# Designing a minibinder against a sarcosine oxidase gamma subunit

How can a small protein settle onto a surface that mixes positive charge with aromatic rings? Arginine and lysine are costly to take out of water without polar partners, whereas rings favor close nonpolar packing. This was the problem posed by a site on a sarcosine oxidase subunit gamma family protein from Pseudomonadota. All structures and outcomes here came from prediction, and no affinity was measured.

Target sequence, possibly a single domain: MPEQILTVLPAATRLSLRGGSEVVDAADAAFGLTLPRAACRASTAGDRAALWLGPDEWLLVVPEGEETALVARLEAALANTPHAVVDISHRQVAFAISGPEAEAVLNTGCPLDLSPEAFPVGMCTRTILGKCQIVLWRTAPDTFRVEVWRSFAAYVRQFLHEAALEFHV

Starting binder, 79 residues: MSEIYRLAEEYYQLVEDNGISFEEELTDEQYEIVFDFIDENKDGLKEVAAYYGLSEFESKKDAAEFYHDAFSFLYQQMQ

Structure prediction before any mutation:
């Protein structure tokens, strides 16, 4: 494994939040940051993140162990608003891929234009990596977070490891 | 790949016949349905696992989750 290009990220609390614009208006305080309203953007506050994945869908990521309390706060805040909050913490694994070759490594299996102009820091979206779907988020100029269903974690790790070898060795 | 496509179609039919959702976690009853599919198709499913670079699973439940997710993706690619 090339040093520091691919890291398995720690377990996290992950919630799927669905609903209309009124959901985000009611959820900001309960979640602890202003959720992104702009398409394909992520917002962060400390170790909390919210990723826009569609006009009625957000992925919320916080440190492990907060799922029960966070679900309770969100359900209370959204009691009078059509919504869905689902704990998907156990369904997904995340990787960080970083370094000057991160874009090129991802592009061996991801069809998107990953240049900084087309995919700037703070942008996130669902896309394909090889034989599975991922959520891709550029978290820093040379760093991406890759969220993937647990079932595909081994595949993604091996895919990115082998792709990285082609660029660094 | 024709065996993988055949299995994806068979799995999709199983899912439709039993009202199983690709968007929700499998229930205990639904896991048993998928376990039966796995038992009936062991040799062909090894080809699906190999397509993803996998050869064994830690549990029958892990295998079921993998095949359920893989066939969701593979069937979408066939459309």
């Amino acid at each position: 494994m090339p040093e520091q290009i691919l890291t398995v990220l720690p377990a996290a609390t992950r919630l799927s939040l669905r609903g209309g614009s009124e959901v985000v208006d009611a959820a900001d305080a309960a979640f602890g940051l202003t959720l992104p309203r702009a398409a394909c953007r992520a917002s962060t506050a400390g170790d909390r993140a919210a990723l826009w994945l569609g006009p009625d869908e957000w992925l919320l990521v916080v440190p492990e162990g907060e799922e029960t309390a966070l679900v309770a706060r969100l359900e209370a805040a959204l009691a009078n608003t059509p919504h869905a909050v689902v704990d998907i913490s156990h369904r997904q694994v995340a990787f960080a891929i970083s370094g000057p070759e991160a874009e090129a490594v991802l592009n061996t299996g991801c069809p998107l234009d990953l240049s900084p102009e087309a995919f700037p820091v703070g942008m996130c979206t669902r896309t394909i990596l090889g034989k599975c779907q991922i959520v891709l988020w550029r978290t820093a100029p040379d760093t991406f977070r890759v969220e993937v269903w647990r079932s595909f974690a081994a595949y993604v790790r091996q895919f990115l490891h082998e792709a990285a070898l082609e660029f660094h060795v | 790949m024709s065996e993988i496509y055949r299995l994806a179609e068979e799995y999709y039919q199983l899912v439709e016949d039993n009202g199983i959702s690709f968007e929700e976690e499998l229930t205990d009853e639904q896991y048993e349905i998928v376990f039966d599919f796995i038992d009936e198709n062991k040799d062909g499913l090894k080809e699906v696992a190999a397509y993803y670079g996998l050869s064994e699973f830690e549990s029958k439940k892990d295998a079921a989750e993998f095949y359920h997710d893989a066939f969701s993706f593979l069937y979408q690619q066939m459309q």

Each variant was made from the best design so far, called the current lead, and compared with it. Every change was in the binder.

## E25F, D69S and F73Y

The binder's loop residue E25 lay against target R91. In helix 3, D69 formed a salt bridge with target R91, hydrogen-bonded to S151 and packed against W149, S151 and F152, while F73 touched target I128, K131 and C132.

By the model, the variant was far less likely to bind, and no reliable pose emerged. Removing two acids near an arginine may have hurt, but the three changes could not be separated.

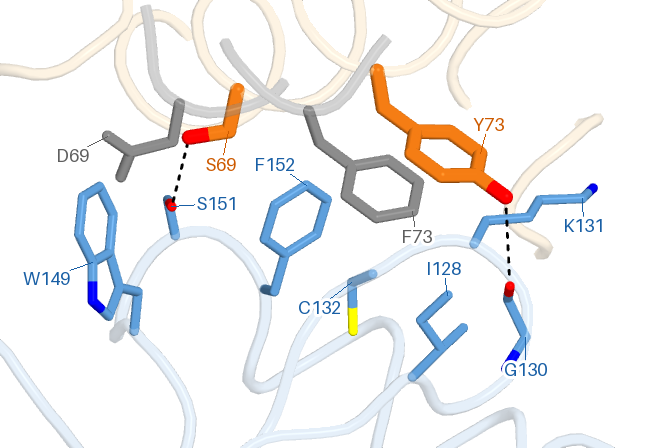
F73Y and D69S are shown with target K131, C132, W149, S151 and F152, with old side chains gray, new ones orange and target residues blue. Throughout, dashed lines are the polar contacts of just the one model drawn; the text counts only contacts that most of the models share.

## Y52W and A70M

Y52, in helix 2, hydrogen-bonded to the backbone of target K131 and packed against K131, F152 and Y155. A70, in helix 3, only grazed target F152.

Predicted binding became much less likely, with no dependable placement of the binder. Both replacements were larger, so crowding near F152 was one possible cause.

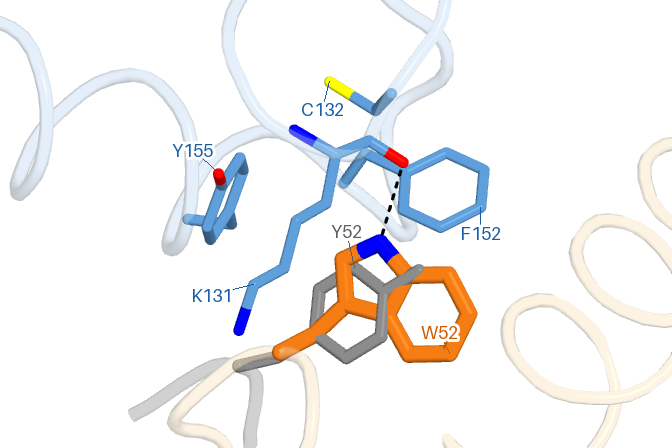
Y52W is shown with target K131, C132, F152 and Y155.

## D69P

This change altered only D69, the salt-bridge partner of target R91 and hydrogen-bond partner of S151.

The model judged the variant far less likely to bind and could not dock it convincingly. Proline lacks both a carboxylate and the backbone NH that a helix needs, so lost contacts and a distorted helix 3 were both plausible.

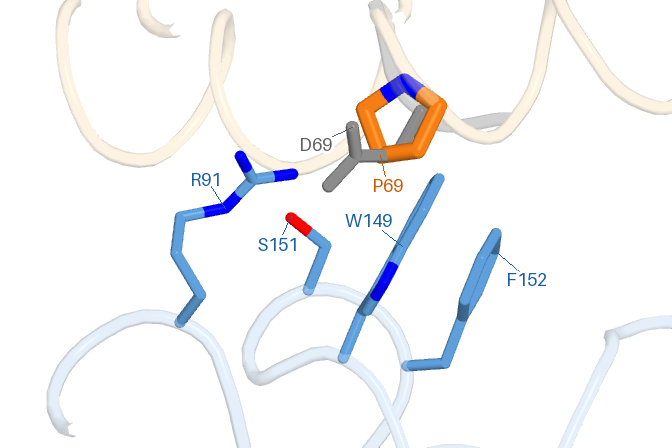
D69P is shown laid onto the earlier design's pose, with target R91, W149, S151 and F152.

## E24T and F73K

Loop residue E24 had no consistent contact, while F73 rested on target I128, K131 and C132.

The modelled chance of binding fell sharply, and the pose became uncertain. Exchanging a ring for a positive charge beside target K131 was the more obvious suspect, although E24T may have contributed.

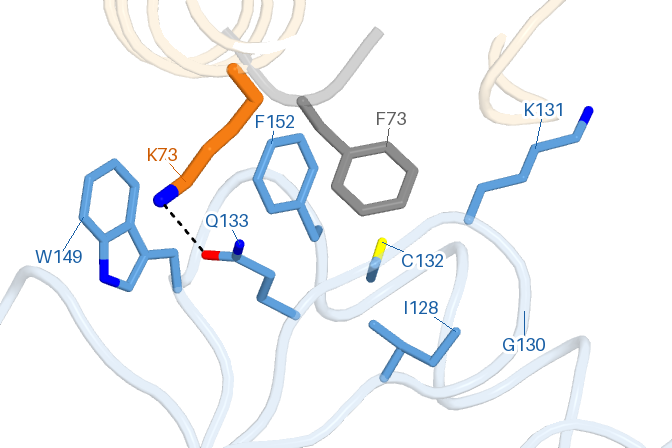
F73K is shown with target I128, K131, C132, Q133, W149 and F152.

## E25Q and Y51T

E25 leaned on target R91. Y51, in helix 2, packed against target K131 and hydrogen-bonded to it through the binder backbone.

This variant was about as likely to bind as the current lead, by the model, and was not kept. Q25 still touched R91, and T51 retained the hydrogen bond but lost the packing. Apparently neither the charge at 25 nor the ring at 51 was essential here.

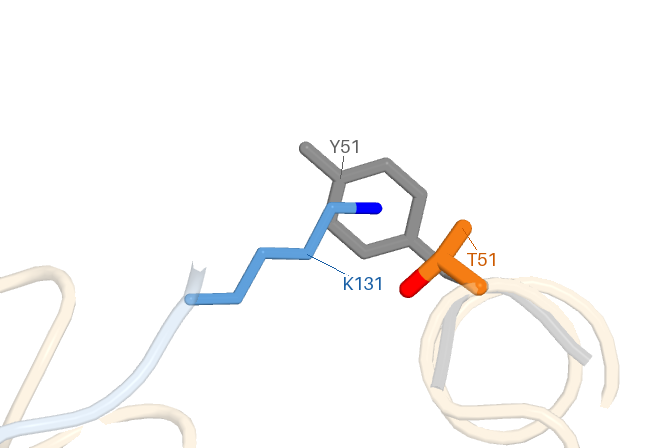
Y51T is shown with target K131.

## E25L, Y52F and L54M

E25 touched target R91, Y52 engaged target K131, F152 and Y155, and loop residue L54 brushed target A154.

In the prediction, binding was far less likely and no trustworthy pose remained. Phenylalanine lacks the hydroxyl with which tyrosine could bond to the K131 backbone. That may have mattered, but Y52F was not tested alone.

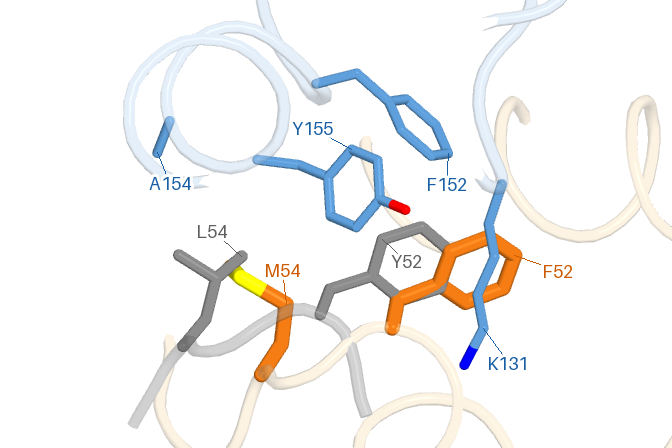
Y52F and L54M are shown with target K131, F152, A154 and Y155.

## K42E, E56S and M78E

K42 in helix 2, E56 in a loop and M78 in helix 3 all lacked stable contact with the target.

The variant came out much less likely to bind, and the model found no convincing complex. Direct contacts did not explain this, and an effect on the binder's fold was only a possibility.

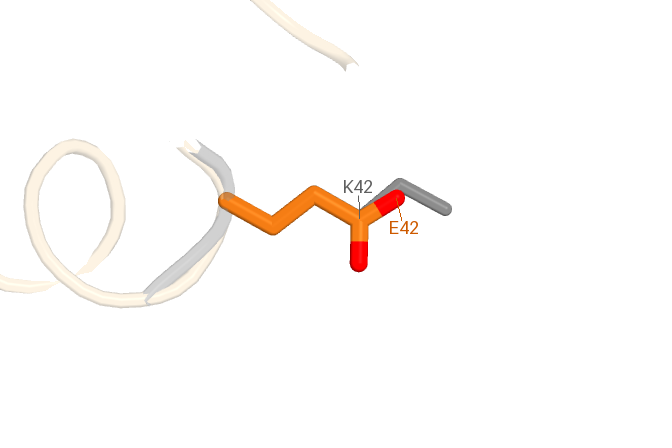
K42E is shown laid onto the earlier design's pose, with no target residue near enough to draw.

## E25Y, Y52Q and D69E

These changes replaced two binder residues that met target R91, E25 and D69, along with Y52, which lay against target K131, F152 and Y155.

Binding was far less likely by the model, with no reliable pose. Glutamate preserved the charge at 69 but lengthened its reach, and glutamine removed the ring at 52. Either could have spoiled the fit, as could the bulky Y25.

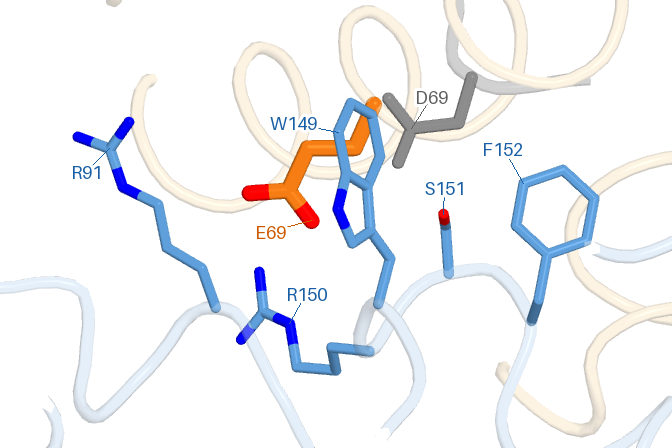
D69E is shown with target R91, W149, R150, S151 and F152.

## A49L and F57Q

Neither A49, in helix 2, nor loop residue F57 made lasting contact with the target.

The model rated this variant more likely to bind, and it became the current lead. The new side chains also stayed off the target, but binder L54 now packed against target A154 and Y155. The pair may have repositioned the loop between them.

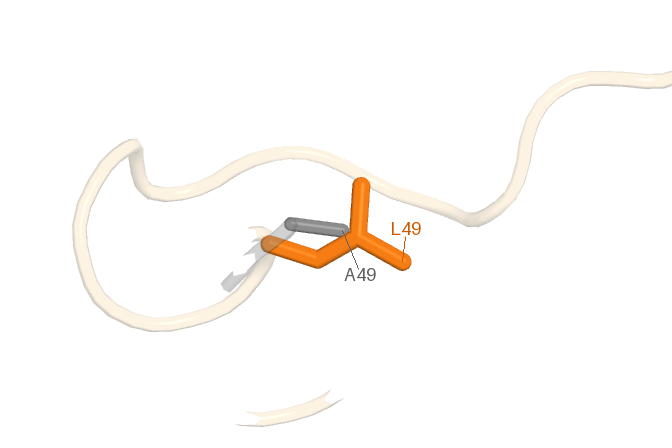
A49L is shown with no target residue near enough to draw.

## A70S

A70 sat in helix 3, just within reach of target F152.

With serine there, predicted binding was less likely, and the change was dropped. S70 still only skimmed F152, while binder E25 picked up packing against target R91. A hydroxyl probably suited this aromatic neighborhood less well, and serine also favors helices less than alanine does.

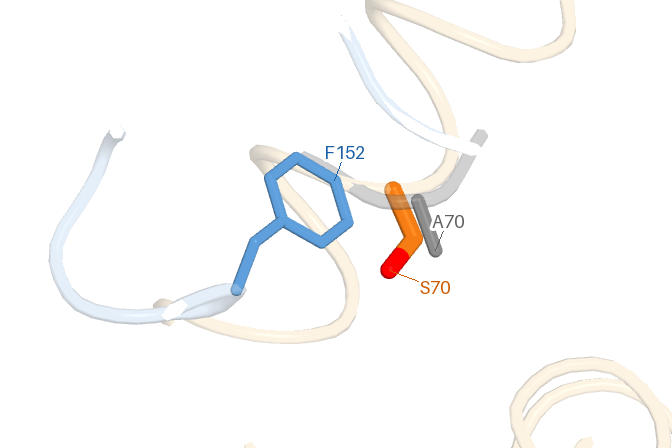
A70S is shown with target F152.

## D62Y, F66R and D69Q

All three positions lay in helix 3. D62 grazed target R150, F66 packed against target S151 and F152, and D69 paired with target R91.

A steep fall in the modelled likelihood of binding followed, with no credible pose. Removing two acids and adding an arginine near target R91 and R150 probably worsened the charge match, though no single change could be blamed.

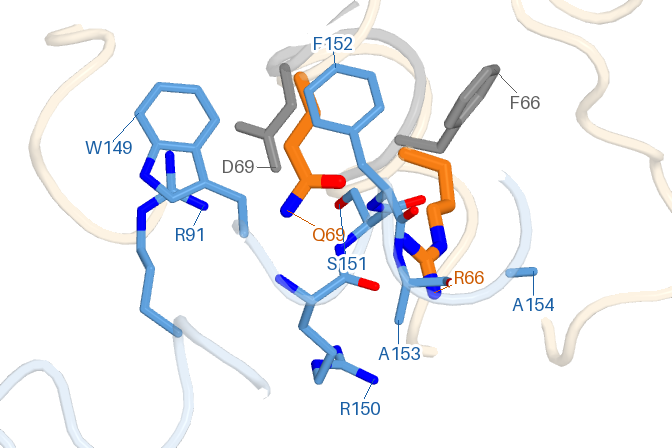
D69Q and F66R are shown laid onto the earlier design's pose, with target R91, W149, R150, S151 and F152.

## L74I

L74, in helix 3, had no persistent contact with the target.

The isoleucine variant was more likely to bind, by the model, and took over as the current lead, keeping A49L and F57Q. I74 made no steady contact either, so the interface did not explain the gain. The branched side chain may have adjusted packing within the binder.

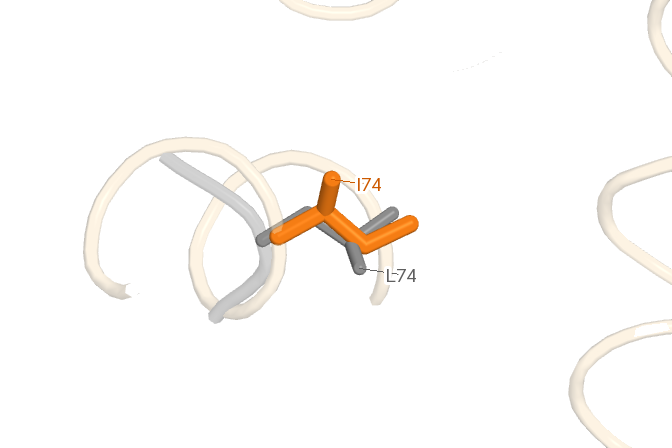
L74I is shown with no target residue near enough to draw.

## Y51F

Y51 packed against target K131 and hydrogen-bonded to it through the binder backbone.

The predicted chance of binding was essentially unchanged, so the current lead stayed. F51 kept both contacts, although binder F66 lost its packing on target F152. As with threonine, the tolerance made sense for a bond that did not need the side chain.

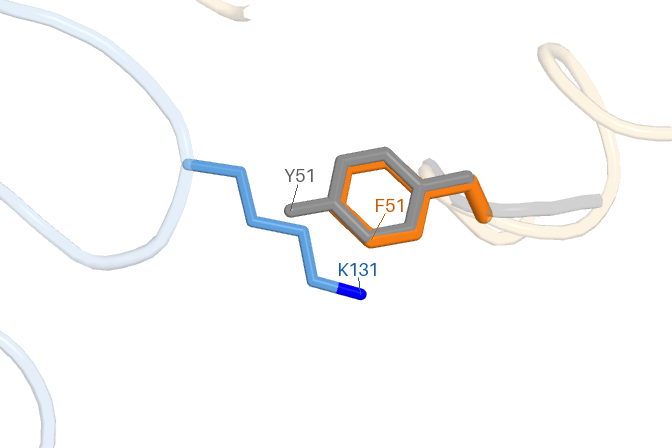
Y51F is shown with target K131.

## S55P, K61E and F66L

Loop residue S55 and helix 3 residue K61 had no regular target contacts. F66 lay against target S151 and F152.

Together these changes made binding more likely in the model, and all three entered the current lead. L66 kept both packing partners, while P55 and E61 stayed off the target. The backbones of binder F22 and E23 gained hydrogen bonds to target R91, and E24 reached target V86. Meanwhile, binder G53 lost a backbone hydrogen bond to target Q158, L54 left A154, and D69 stopped packing on S151.

The binder seemed to have shifted its seating. A smaller side chain at 66, a stiffer loop or added negative charge could each have helped.

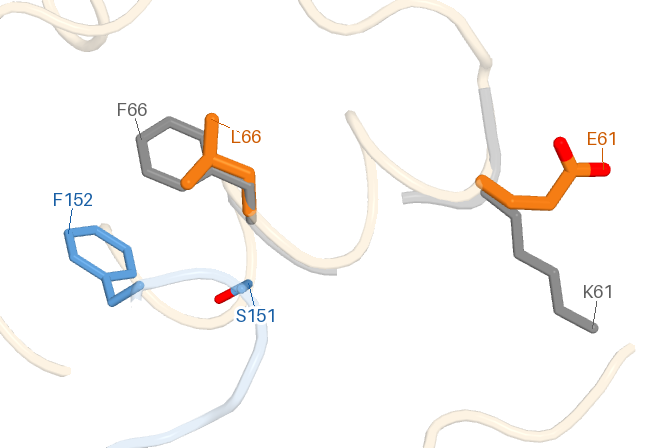
F66L and K61E are shown with target S151 and F152.

## A50D

A50, in helix 2, made no sustained target contact.

By the model, the variant was neither more nor less likely to bind, and it was set aside. D50 stayed off the target. Binder E25 gained packing against target H90 and R91, without evident benefit.

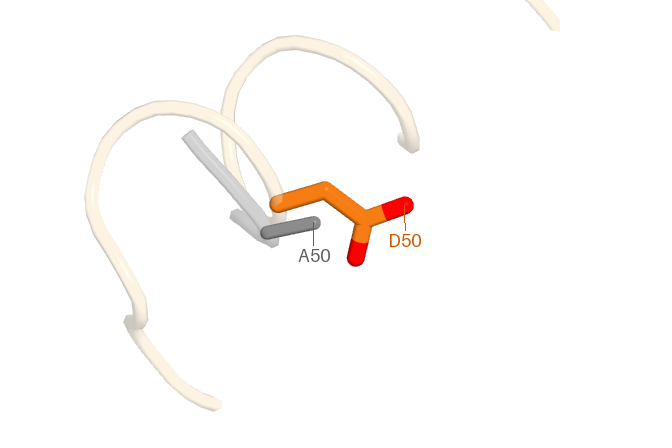
A50D is shown with no target residue near enough to draw.

## S2E

S2, at the start of helix 1, did not engage the target.

The modelled likelihood of binding held about level, and serine was retained. E2 found no partner either, suggesting that extra negative charge here offered little.

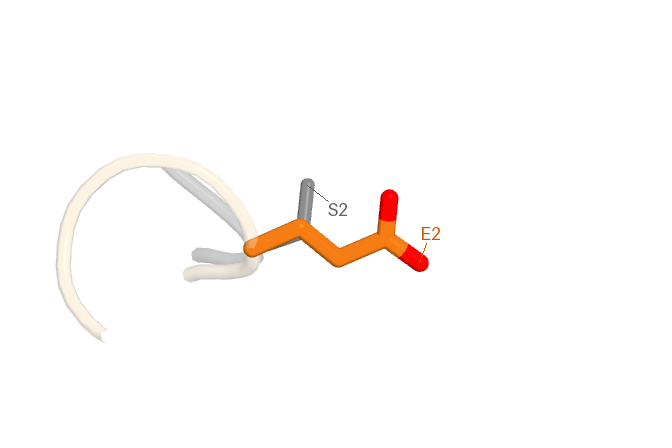
S2E is shown with no target residue near enough to draw.

## F22Y, H68F and D69Y

Loop residue F22 packed against target W149 and bonded to R91 through its backbone. In helix 3, H68 brushed target R91, while D69 held its salt bridge to R91, hydrogen bond to S151 and packing on W149 and F152.

The model made this variant far less likely to bind, and it was discarded. Y69 still packed against both rings but lost both polar contacts. Y22 kept only its backbone bond, and F68 had no steady contact. Binder F73 gained packing on target I128 and K131, but E23 lost its backbone bond to R91, E24 left V86, and E25 lost a salt bridge to R150. Packing apparently could not replace this polar network, though the changes were not separated.

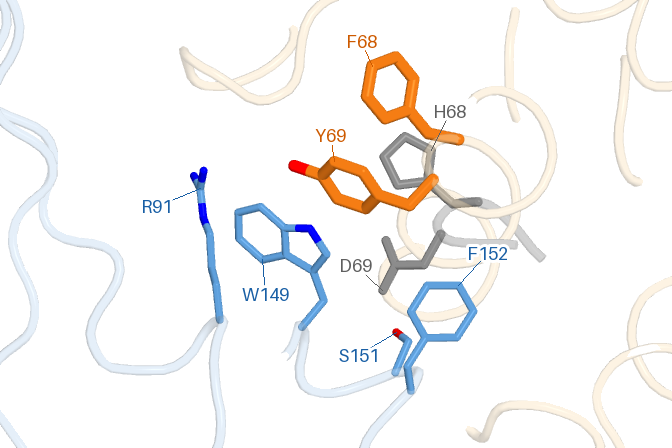
D69Y and H68F are shown with target R91, W149, S151 and F152.

## The resulting design

The best design carried A49L, F57Q, L74I, S55P, K61E and F66L. By the model it was far more likely to bind than the start, and its interface was predicted with confidence. Of the six changed residues, only L66 touched the target steadily.

Final sequence: MSEIYRLAEEYYQLVEDNGISFEEELTDEQYEIVFDFIDENKDGLKEVLAYYGLPEQESKEDAAELYHDAFSFIYQQMQ

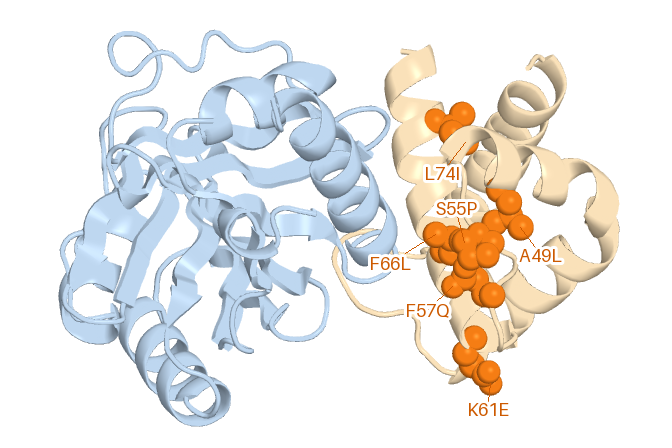
The whole final complex is shown with the target pale blue, the binder pale orange and side chains that differ from the start as orange spheres.

## What the predictions favored at this site

The predictions favored acids facing the target's arginines: binder D69 with R91, E25 and E65 with R150, and E23 with R18. Every variant replacing D69 fared far worse, although only proline was tested alone. Backbone bonds from binder F22 and E23 to R91, and bonds from Q76 to target Q133 and Q77 to the K131 backbone, added polar support.

The target's rings were matched by mostly nonpolar side chains. Binder F22 and F73 covered W149, while Y52, L54, L66, A70 and F73 surrounded F152. The predictions favored keeping tyrosine at 52, for its ring and hydrogen bond, and phenylalanine at 73, though neither was changed in isolation. Position 66 accepted leucine, position 70 preferred alanine to serine, and position 51 tolerated threonine or phenylalanine.

The results argued against proline at 69 and, less directly, against positive charge at 66 or 73 or extra bulk at 52 and 70. Positions off the interface also needed care, since changes there both raised and lowered the predicted likelihood of binding.